Side-chain substitutions in a minibinder against a surface-adhesin protein E-like domain

A binder at this site has to cover exposed aromatic and aliphatic side chains without stranding the charged groups that lie among them. The site is largely a face of β-strands, with adjoining loops and a stretch of helix, on a surface-adhesin protein E-like domain-containing protein from Nitrosomonadales. All structures and changes in binding described here are computed predictions, and none is a laboratory measurement.

Target sequence: MKKLLLILILALMNTNAIAEWTAVKWDHEDGGLTLYVDHATIRKENNRVKMLSLTDFEVIEKNETDLFSSRTQNEFDCEGKKMRQLYYALYSGSMGKGKMEHSNSEHLKWMPVKSGSMEEAMWTIACGKKA

Starting binder sequence: MELIITVTPEKDGKDSSKYKLTVDKVDELLKDYLKDFVKYVESVIEKNVSPLSKEDEEILRRFPVFIWFQLKFLNIDSLTMEFTLNGTEIKIEV

The 94-residue binder engages the target mainly through its third helix and the loop that follows. Binder residues F63, V65, F66, F69, F73 and L74 form a nonpolar face, while R61 and R62 pair with target carboxylates. Each step modifies the template, meaning the best design so far, and is compared with it.

Step 1. F69M is expected to reduce affinity sharply. In the third helix, binder F69 lies against target L33, T55, F57 and M118. Methionine still reaches L33 and F57 but not T55 or M118, and binder M81 also loses touch with target H102. A slender, flexible chain probably cannot fill the space that a broad ring covers, so hydrophobicity alone seems insufficient here. The template is unchanged.

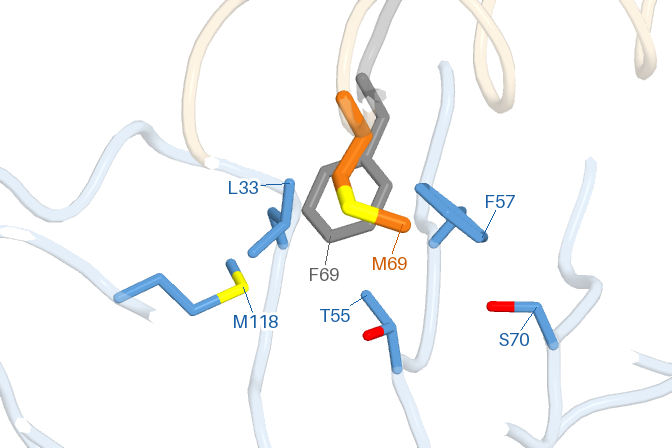
F69M beside target L33, T55, F57 and M118, with the old side chain in gray, the new one in orange and target residues in blue. Each close-up shows one of several predicted models, with close polar atoms joined by dashes; the description keeps to bonds found in a majority of the models.

Step 2. With R62Y, the binder is predicted to bind far worse. Binder R62, also in the third helix, forms salt bridges with target D66 and E101 and rests against F68, S92 and E101. Tyrosine exchanges a flexible cation for a rigid, neutral ring. The variant cannot be placed reliably on the target, so the effects of charge and shape cannot be separated, and it is set aside.

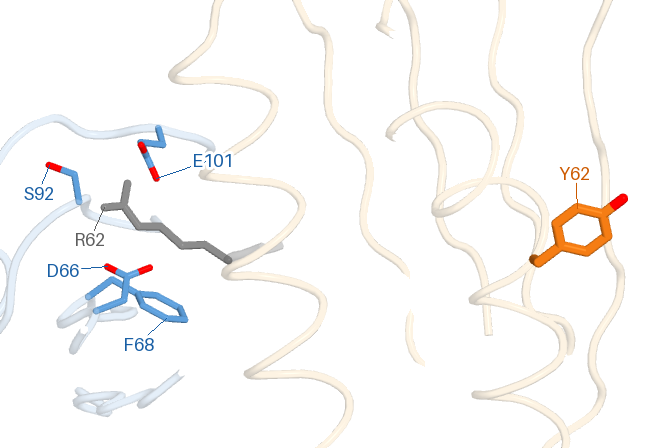
R62Y laid onto the earlier design's pose, near target D66, F68, S92 and E101.

Step 3. R62M leaves predicted affinity about the same. Methionine gives up the salt bridges but keeps contact with target F68, S92 and E101 and adds L90. Elsewhere, binder E55 loses its pairing with target K99, and binder N75 its hydrogen bond to the backbone of target P112. Nonpolar contact may compensate for the missing charge, which suggests that lost charge alone does not explain the tyrosine result. The template keeps arginine.

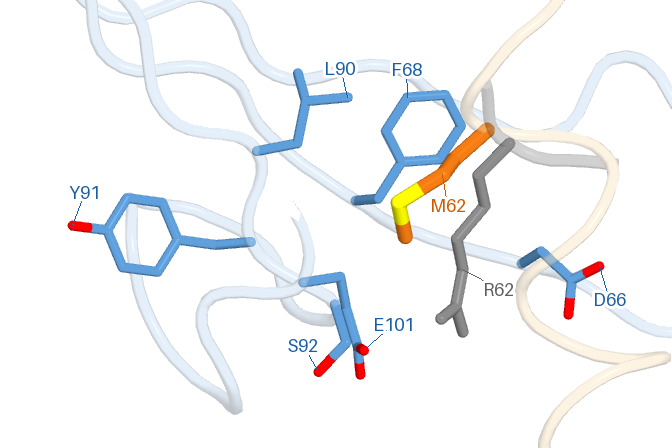
R62M with target D66, F68, L90, S92 and E101.

Step 4. A large drop in affinity is expected from L74D, which is rejected. Binder L74 sits at the end of the third helix, against target M118 and E119. The variant has no dependable modelled position, so any explanation rests on the old contacts. Aspartate would remove nonpolar surface from beside the methionine and bring a negative charge close to the glutamate, and either could be costly.

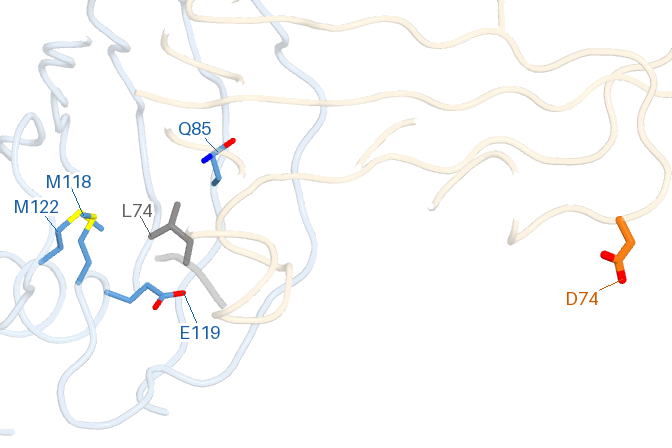
L74D laid onto the earlier design's pose, near target Q85, M118, E119 and M122.

Step 5. The V65A variant is predicted to bind much worse. From the middle of the third helix, binder V65 touches target F57, V59 and F68, whereas alanine reaches only F68. Farther along, binder F73 loses target D30 and binder L74 loses target E119. A lone methyl group probably leaves this hydrophobic patch underfilled. Valine stays in the template.

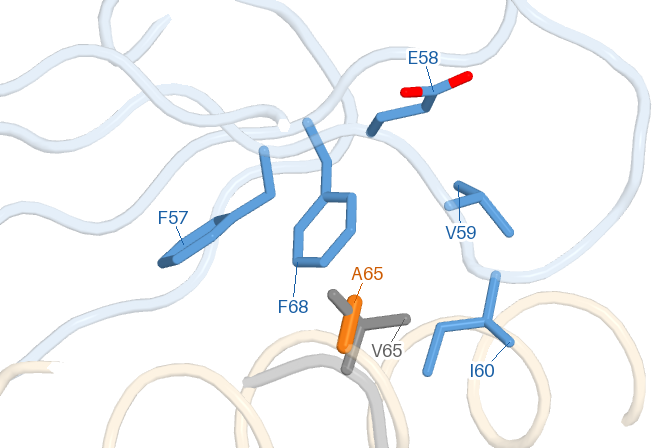
V65A with target F57, V59 and F68.

Step 6. N75H is expected to enhance affinity. In the loop after the third helix, binder N75 touches target K114, hydrogen-bonds to the backbone of P112 and uses its own backbone to bond to E119. Histidine gives up P112 but lies against K114 and E119 and hydrogen-bonds to the latter. An imidazole may suit this spot because it combines a flat surface with a hydrogen-bond donor.

Other changes could contribute: binder K35 pairs with target E61, binder L79 meets target L108, and the backbone of binder T80 bonds to target N104. Meanwhile, binder R62 and L74 lose target S92 and E119, respectively. N75H enters the template.

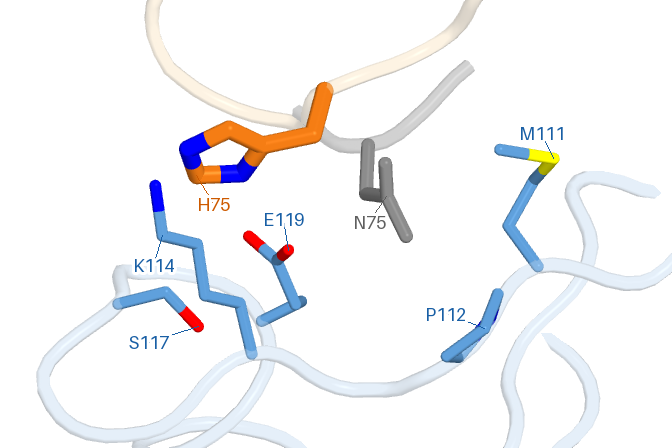
N75H with target P112, K114 and E119.

Step 7. Together, F63I and V65Y make little difference to predicted affinity. Binder F63, in the third helix, rests against target L90 and H102, while isoleucine only grazes L90. At binder position 65, tyrosine retains target V59 and F68, loses F57 and hydrogen-bonds to E61. The binder's K35 and L79 lose their contacts with target E61 and L108. Gains and losses may cancel, but the pair cannot reveal either substitution's own effect, and neither is kept.

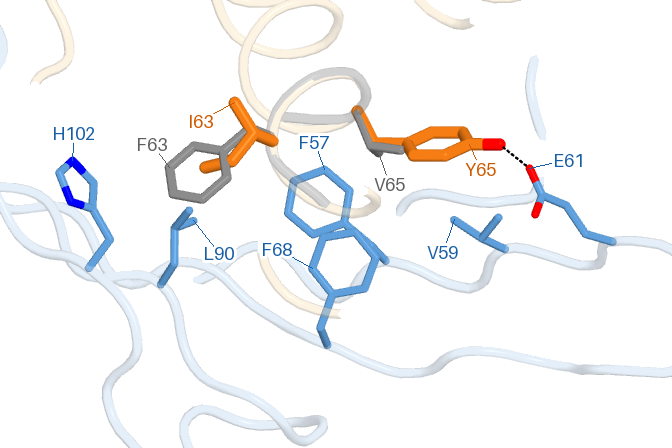
F63I and V65Y with target F57, V59, E61, F68, L90 and H102.

Step 8. On its own, V65Y is predicted to bind worse. Tyrosine touches target F57, V59 and F68, just as valine does, and the hydrogen bond to E61 seen in step 7 is absent. Binder R62 gains contact with target S92 and E101, while binder K35 and L79 again lose their partners. These contacts do not clearly explain the decline, although the larger ring may be awkward to accommodate among its present neighbors. The template stands.

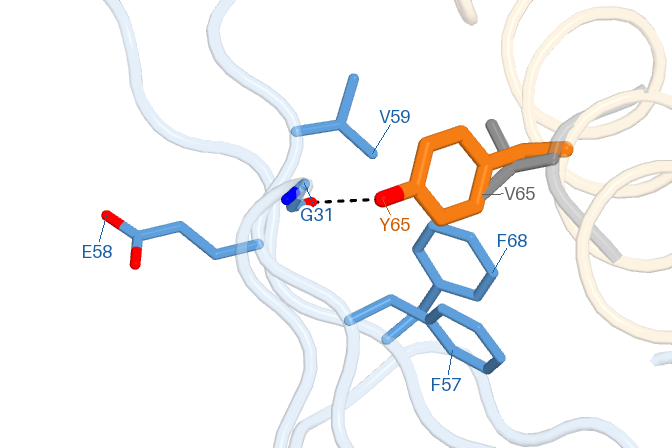
V65Y with target F57, V59 and F68.

Step 9. Combining V65I with F83V is expected to reduce affinity greatly. Isoleucine preserves binder position 65's contacts with target F57, V59 and F68. Binder F83, in the third strand, touches target H102 in this template, but valine makes no lasting contact.

The binder also settles differently: its E28 and D32 engage the target loop around L108 and K109, while its K35, L74 and H75 lose interactions with target E61, M118 and E119, respectively. Removing the strand's aromatic ring could disturb the fold or its seating, but neither substitution is isolated. Both are discarded.

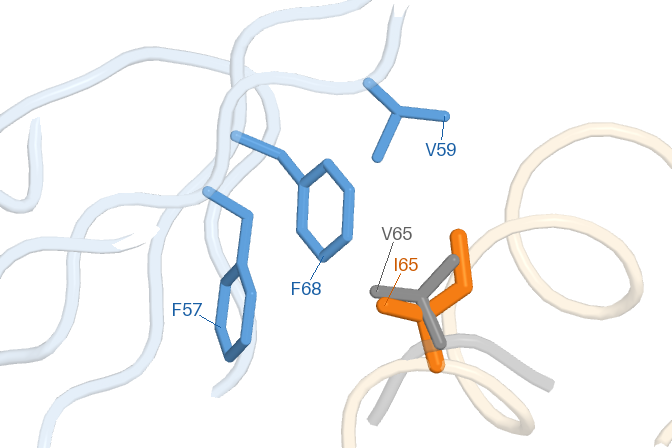
V65I with target F57, V59 and F68.

Step 10. Predicted affinity is essentially unchanged by R62H. Histidine replaces arginine's salt bridges to target D66 and E101 with hydrogen bonds, and lies against those residues and F68. Binder W68 gains target L33, while binder L79 and F83 lose target L108 and H102. As with methionine, a full positive charge appears dispensable when the replacement fits and offers other interactions. Arginine remains in the template.

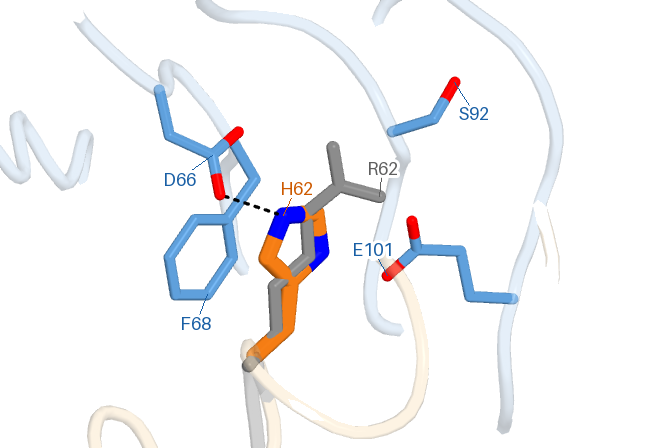
R62H with target D66, F68, S92 and E101.

Step 11. The variant carrying M81Q and F83S is predicted to bind far worse. In the template, these third-strand binder residues touch target Y88 and H102, respectively, and neither polar replacement holds a contact. The binder moves, bringing its D32 and Y33 to target K109 and L108, while its F73 and L74 leave target L33 and M118 and its K35 leaves target E61. The resemblance to step 9 suggests that large nonpolar residues on this strand help seat the binder, though the individual effects are unresolved. The pair is dropped.

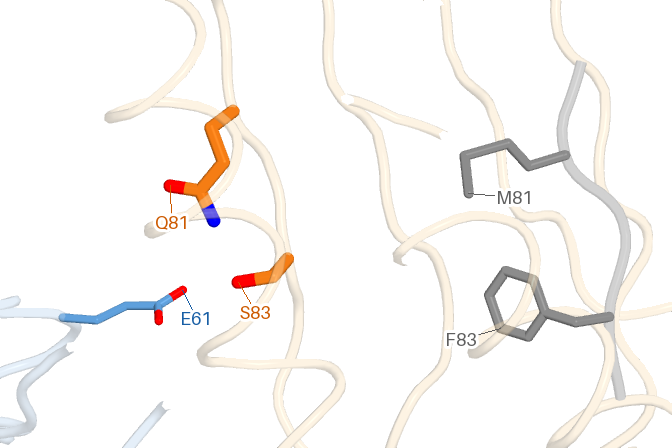
M81Q and F83S, with the old binder laid onto the new pose and target E61 drawn.

Step 12. F63I alone is predicted to bind about as well as the template. Isoleucine again loses target H102 and only brushes L90. Binder R62 gains target S92, while binder K35, L79 and F83 lose their target contacts. The ring at binder position 63 thus appears less important than the one at 69. Since F63I is neutral alone yet offsets the cost of V65Y in step 7, the effects of these positions seem not to add simply. F63 is retained.

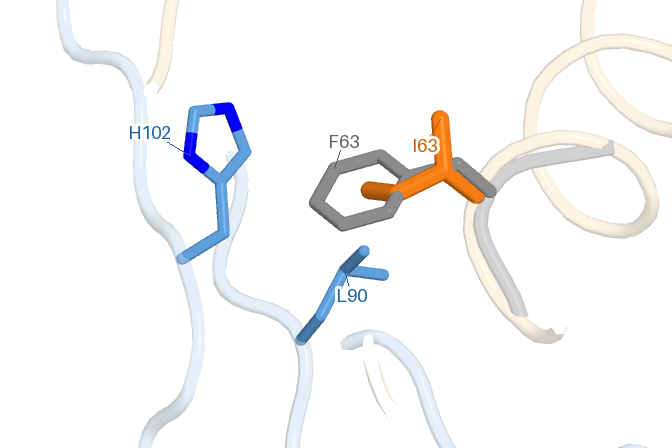
F63I with target L90 and H102.

Step 13. No appreciable change in affinity is expected from I59N. Binder I59, early in the third helix, touches target E101, and asparagine keeps that contact while adding a hydrogen bond. The binder repositions so that its Y33, K35 and D36 meet target L108, E106 and Y88, respectively. In exchange, binder K35 and R62 lose salt bridges to target E61 and E101, and binder F69 loses target L33. The new polar interactions may merely balance those lost, and the template is unchanged.

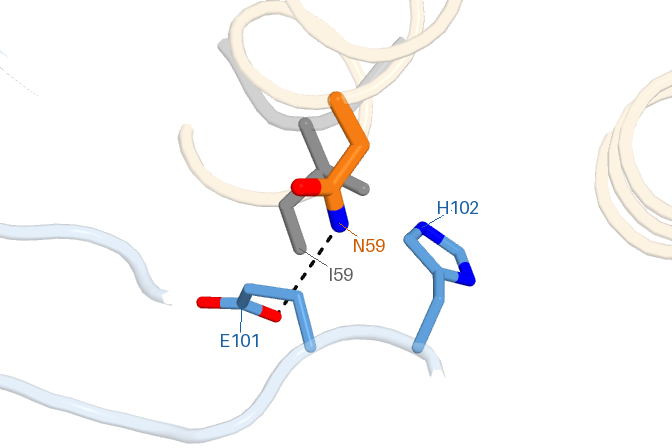
I59N with target E101 and H102.

Step 14. M81R is expected to reduce affinity severely. Binder M81 lies against target Y88 in the template, and the arginine variant yields no trustworthy arrangement of the complex. A charged group may be hard to accommodate by this aromatic surface, or it may disturb the binder's own strand. This fits step 11, where the same position becomes polar. Methionine stays.

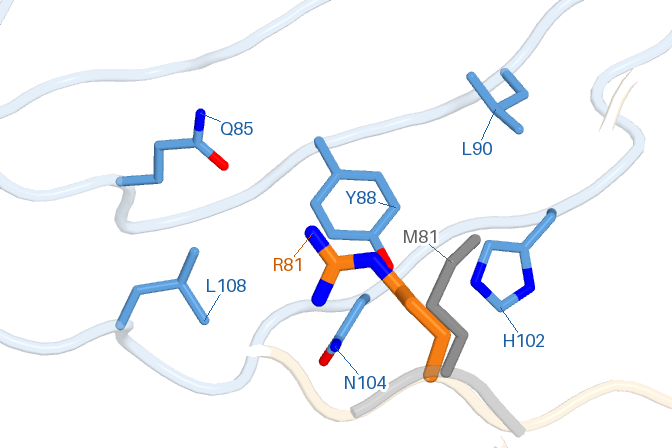
M81R laid onto the earlier design's pose, near target Y88, L90, H102 and L108.

Step 15. With L34P, the binder is predicted to bind better. Position 34 lies in the binder's second helix, and neither leucine nor proline holds a contact with the target. Elsewhere, binder R61 pairs with target D66, and binder R62 and F63 gain target S92 and E101, respectively. Binder K35, I59 and L79 lose their contacts. Proline restricts the backbone and lacks an amide hydrogen, so it may reshape the second helix and indirectly adjust the third, but the contacts do not establish a cause. L34P joins N75H in the template.

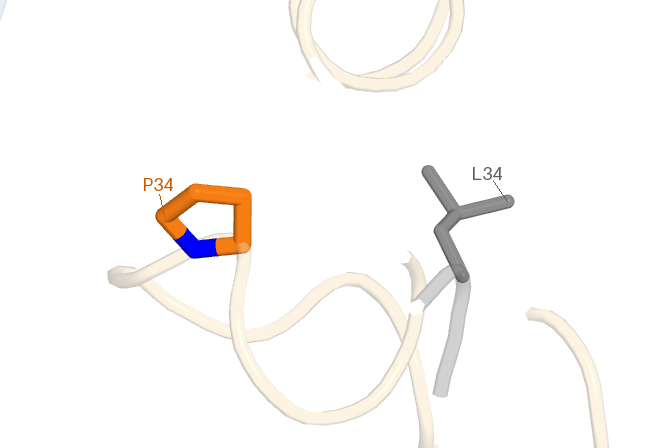
L34P, with the old binder laid onto the new pose and no target residue near enough to draw.

Step 16. On this template, R62Y is expected to cause a large loss of affinity. Tyrosine keeps arginine's contacts with target F68 and S92 but loses the salt bridges to D66 and E101 without replacing them. Methionine and histidine, both tolerated earlier, each stay in touch with E101. The inference is that tyrosine's longer, rigid ring cannot adapt to this partly acidic surface as they do. The substitution is rejected.

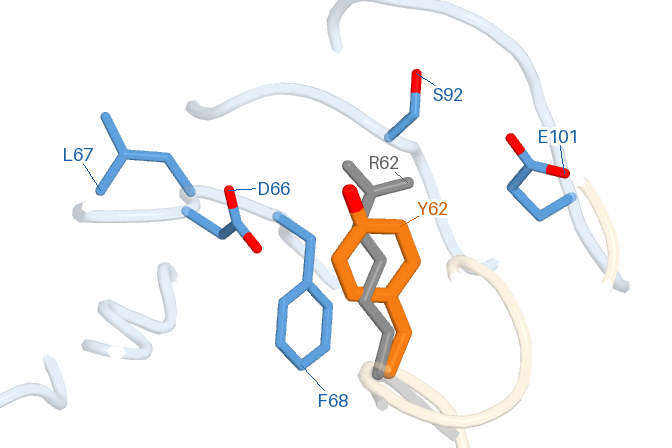
R62Y with target D66, F68, S92 and E101.

Step 17. The L74V variant is predicted to bind worse. Valine, like leucine, touches target M118, but neighboring binder F73 loses target W26. A shorter, β-branched side chain may fill the space less well and is generally less favorable in a helix. Taken with L74D, this suggests that the position benefits from both nonpolar character and leucine's shape. L74 is kept.

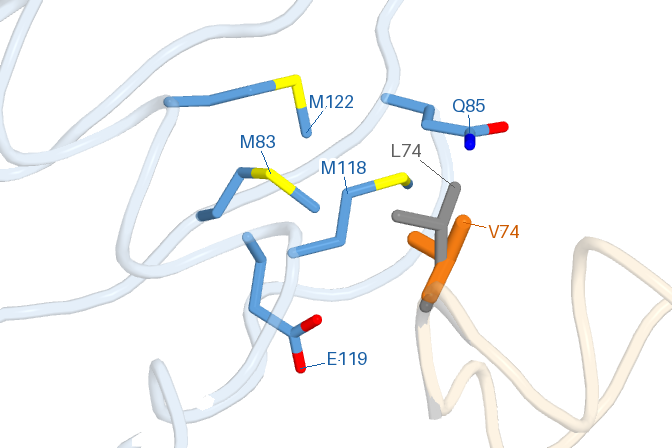
L74V with target Q85, M118, E119 and M122.

Step 18. V65Y together with F73V is expected to enhance affinity. Binder Y65 covers the same target residues as valine: F57, V59 and F68. Near the end of the third helix, binder F73 touches target W26, D30 and L33, whereas V73 keeps L33 and meets M118. Binder E55 also comes close to the like charge of target E101.

Shrinking one side chain may let the helix settle in a way that accommodates enlarging the other. However, F73V is not tested alone, and the template has acquired L34P since step 8, so credit cannot go to either substitution singly. Both enter the template.

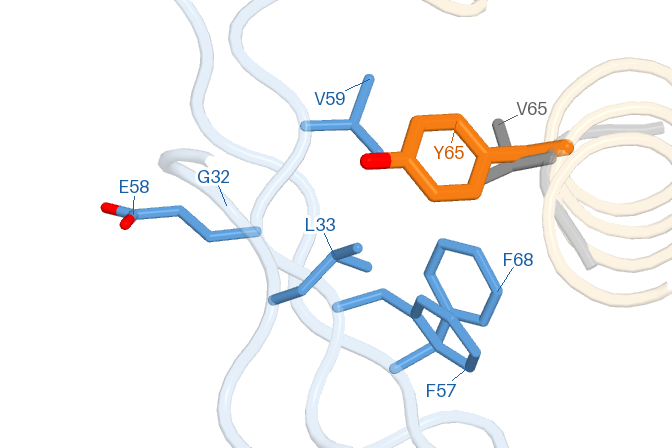
V65Y with target L33, F57, V59 and F68.

Step 19. Pairing L3V with K35R is predicted to make binding far worse. Binder position 3 is in the first strand and position 35 in the second helix, and neither maintains a target contact before or after substitution. The only interface change is that binder E55 moves away from target E101, which should if anything relieve repulsion. The contacts therefore do not explain the result, and an effect on the binder's fold is only a possibility. Neither substitution is kept.

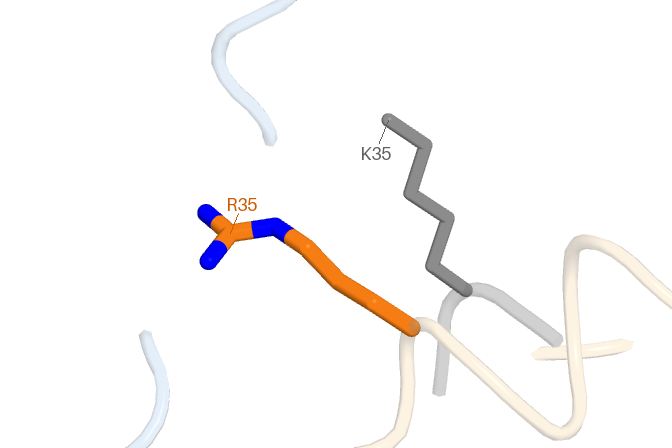
K35R, with no target residue near enough to draw.

The best design is that of step 18. It carries L34P, V65Y, F73V and N75H, has a confidently modelled interface, and is predicted to bind far better than the starting binder.

Final binder sequence: MELIITVTPEKDGKDSSKYKLTVDKVDELLKDYPKDFVKYVESVIEKNVSPLSKEDEEILRRFPYFIWFQLKVLHIDSLTMEFTLNGTEIKIEV

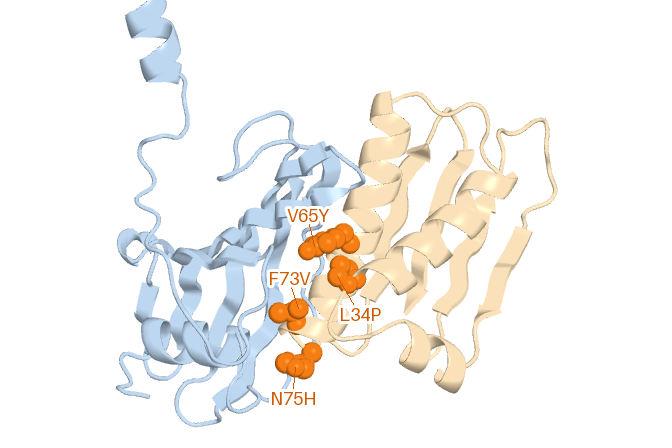
The final complex, with the target in pale blue, the binder in pale orange and side chains that differ from the start as orange spheres.

For this target, the predictions favor a helix with a closely fitted nonpolar face. They support phenylalanine at binder position 69, over target L33, T55, F57 and M118, and leucine at 74, against M118. Binder position 65 needs more than alanine to cover target F57, V59 and F68, and tyrosine there is favored only alongside V73 in the design containing P34. Binder F66, over target F57, S70, Y88 and L90, and Q70, hydrogen-bonded to target Q85, also belong to this face but are untested.

Around that face, the predictions favor histidine at binder position 75, beside target K114 and E119, and proline at 34, away from the interface. Binder position 62 accepts arginine, histidine or methionine near target D66 and E101, while 63 tolerates isoleucine and 59 asparagine. Large nonpolar residues appear preferable at binder positions 81 and 83, although the evidence for 83 comes only from paired substitutions.

The changes to avoid, on these predictions, are tyrosine at binder position 62, methionine at 69, aspartate or valine at 74, and arginine at 81. Even conservative substitutions away from the target warrant caution, since L3V with K35R is predicted to be very costly.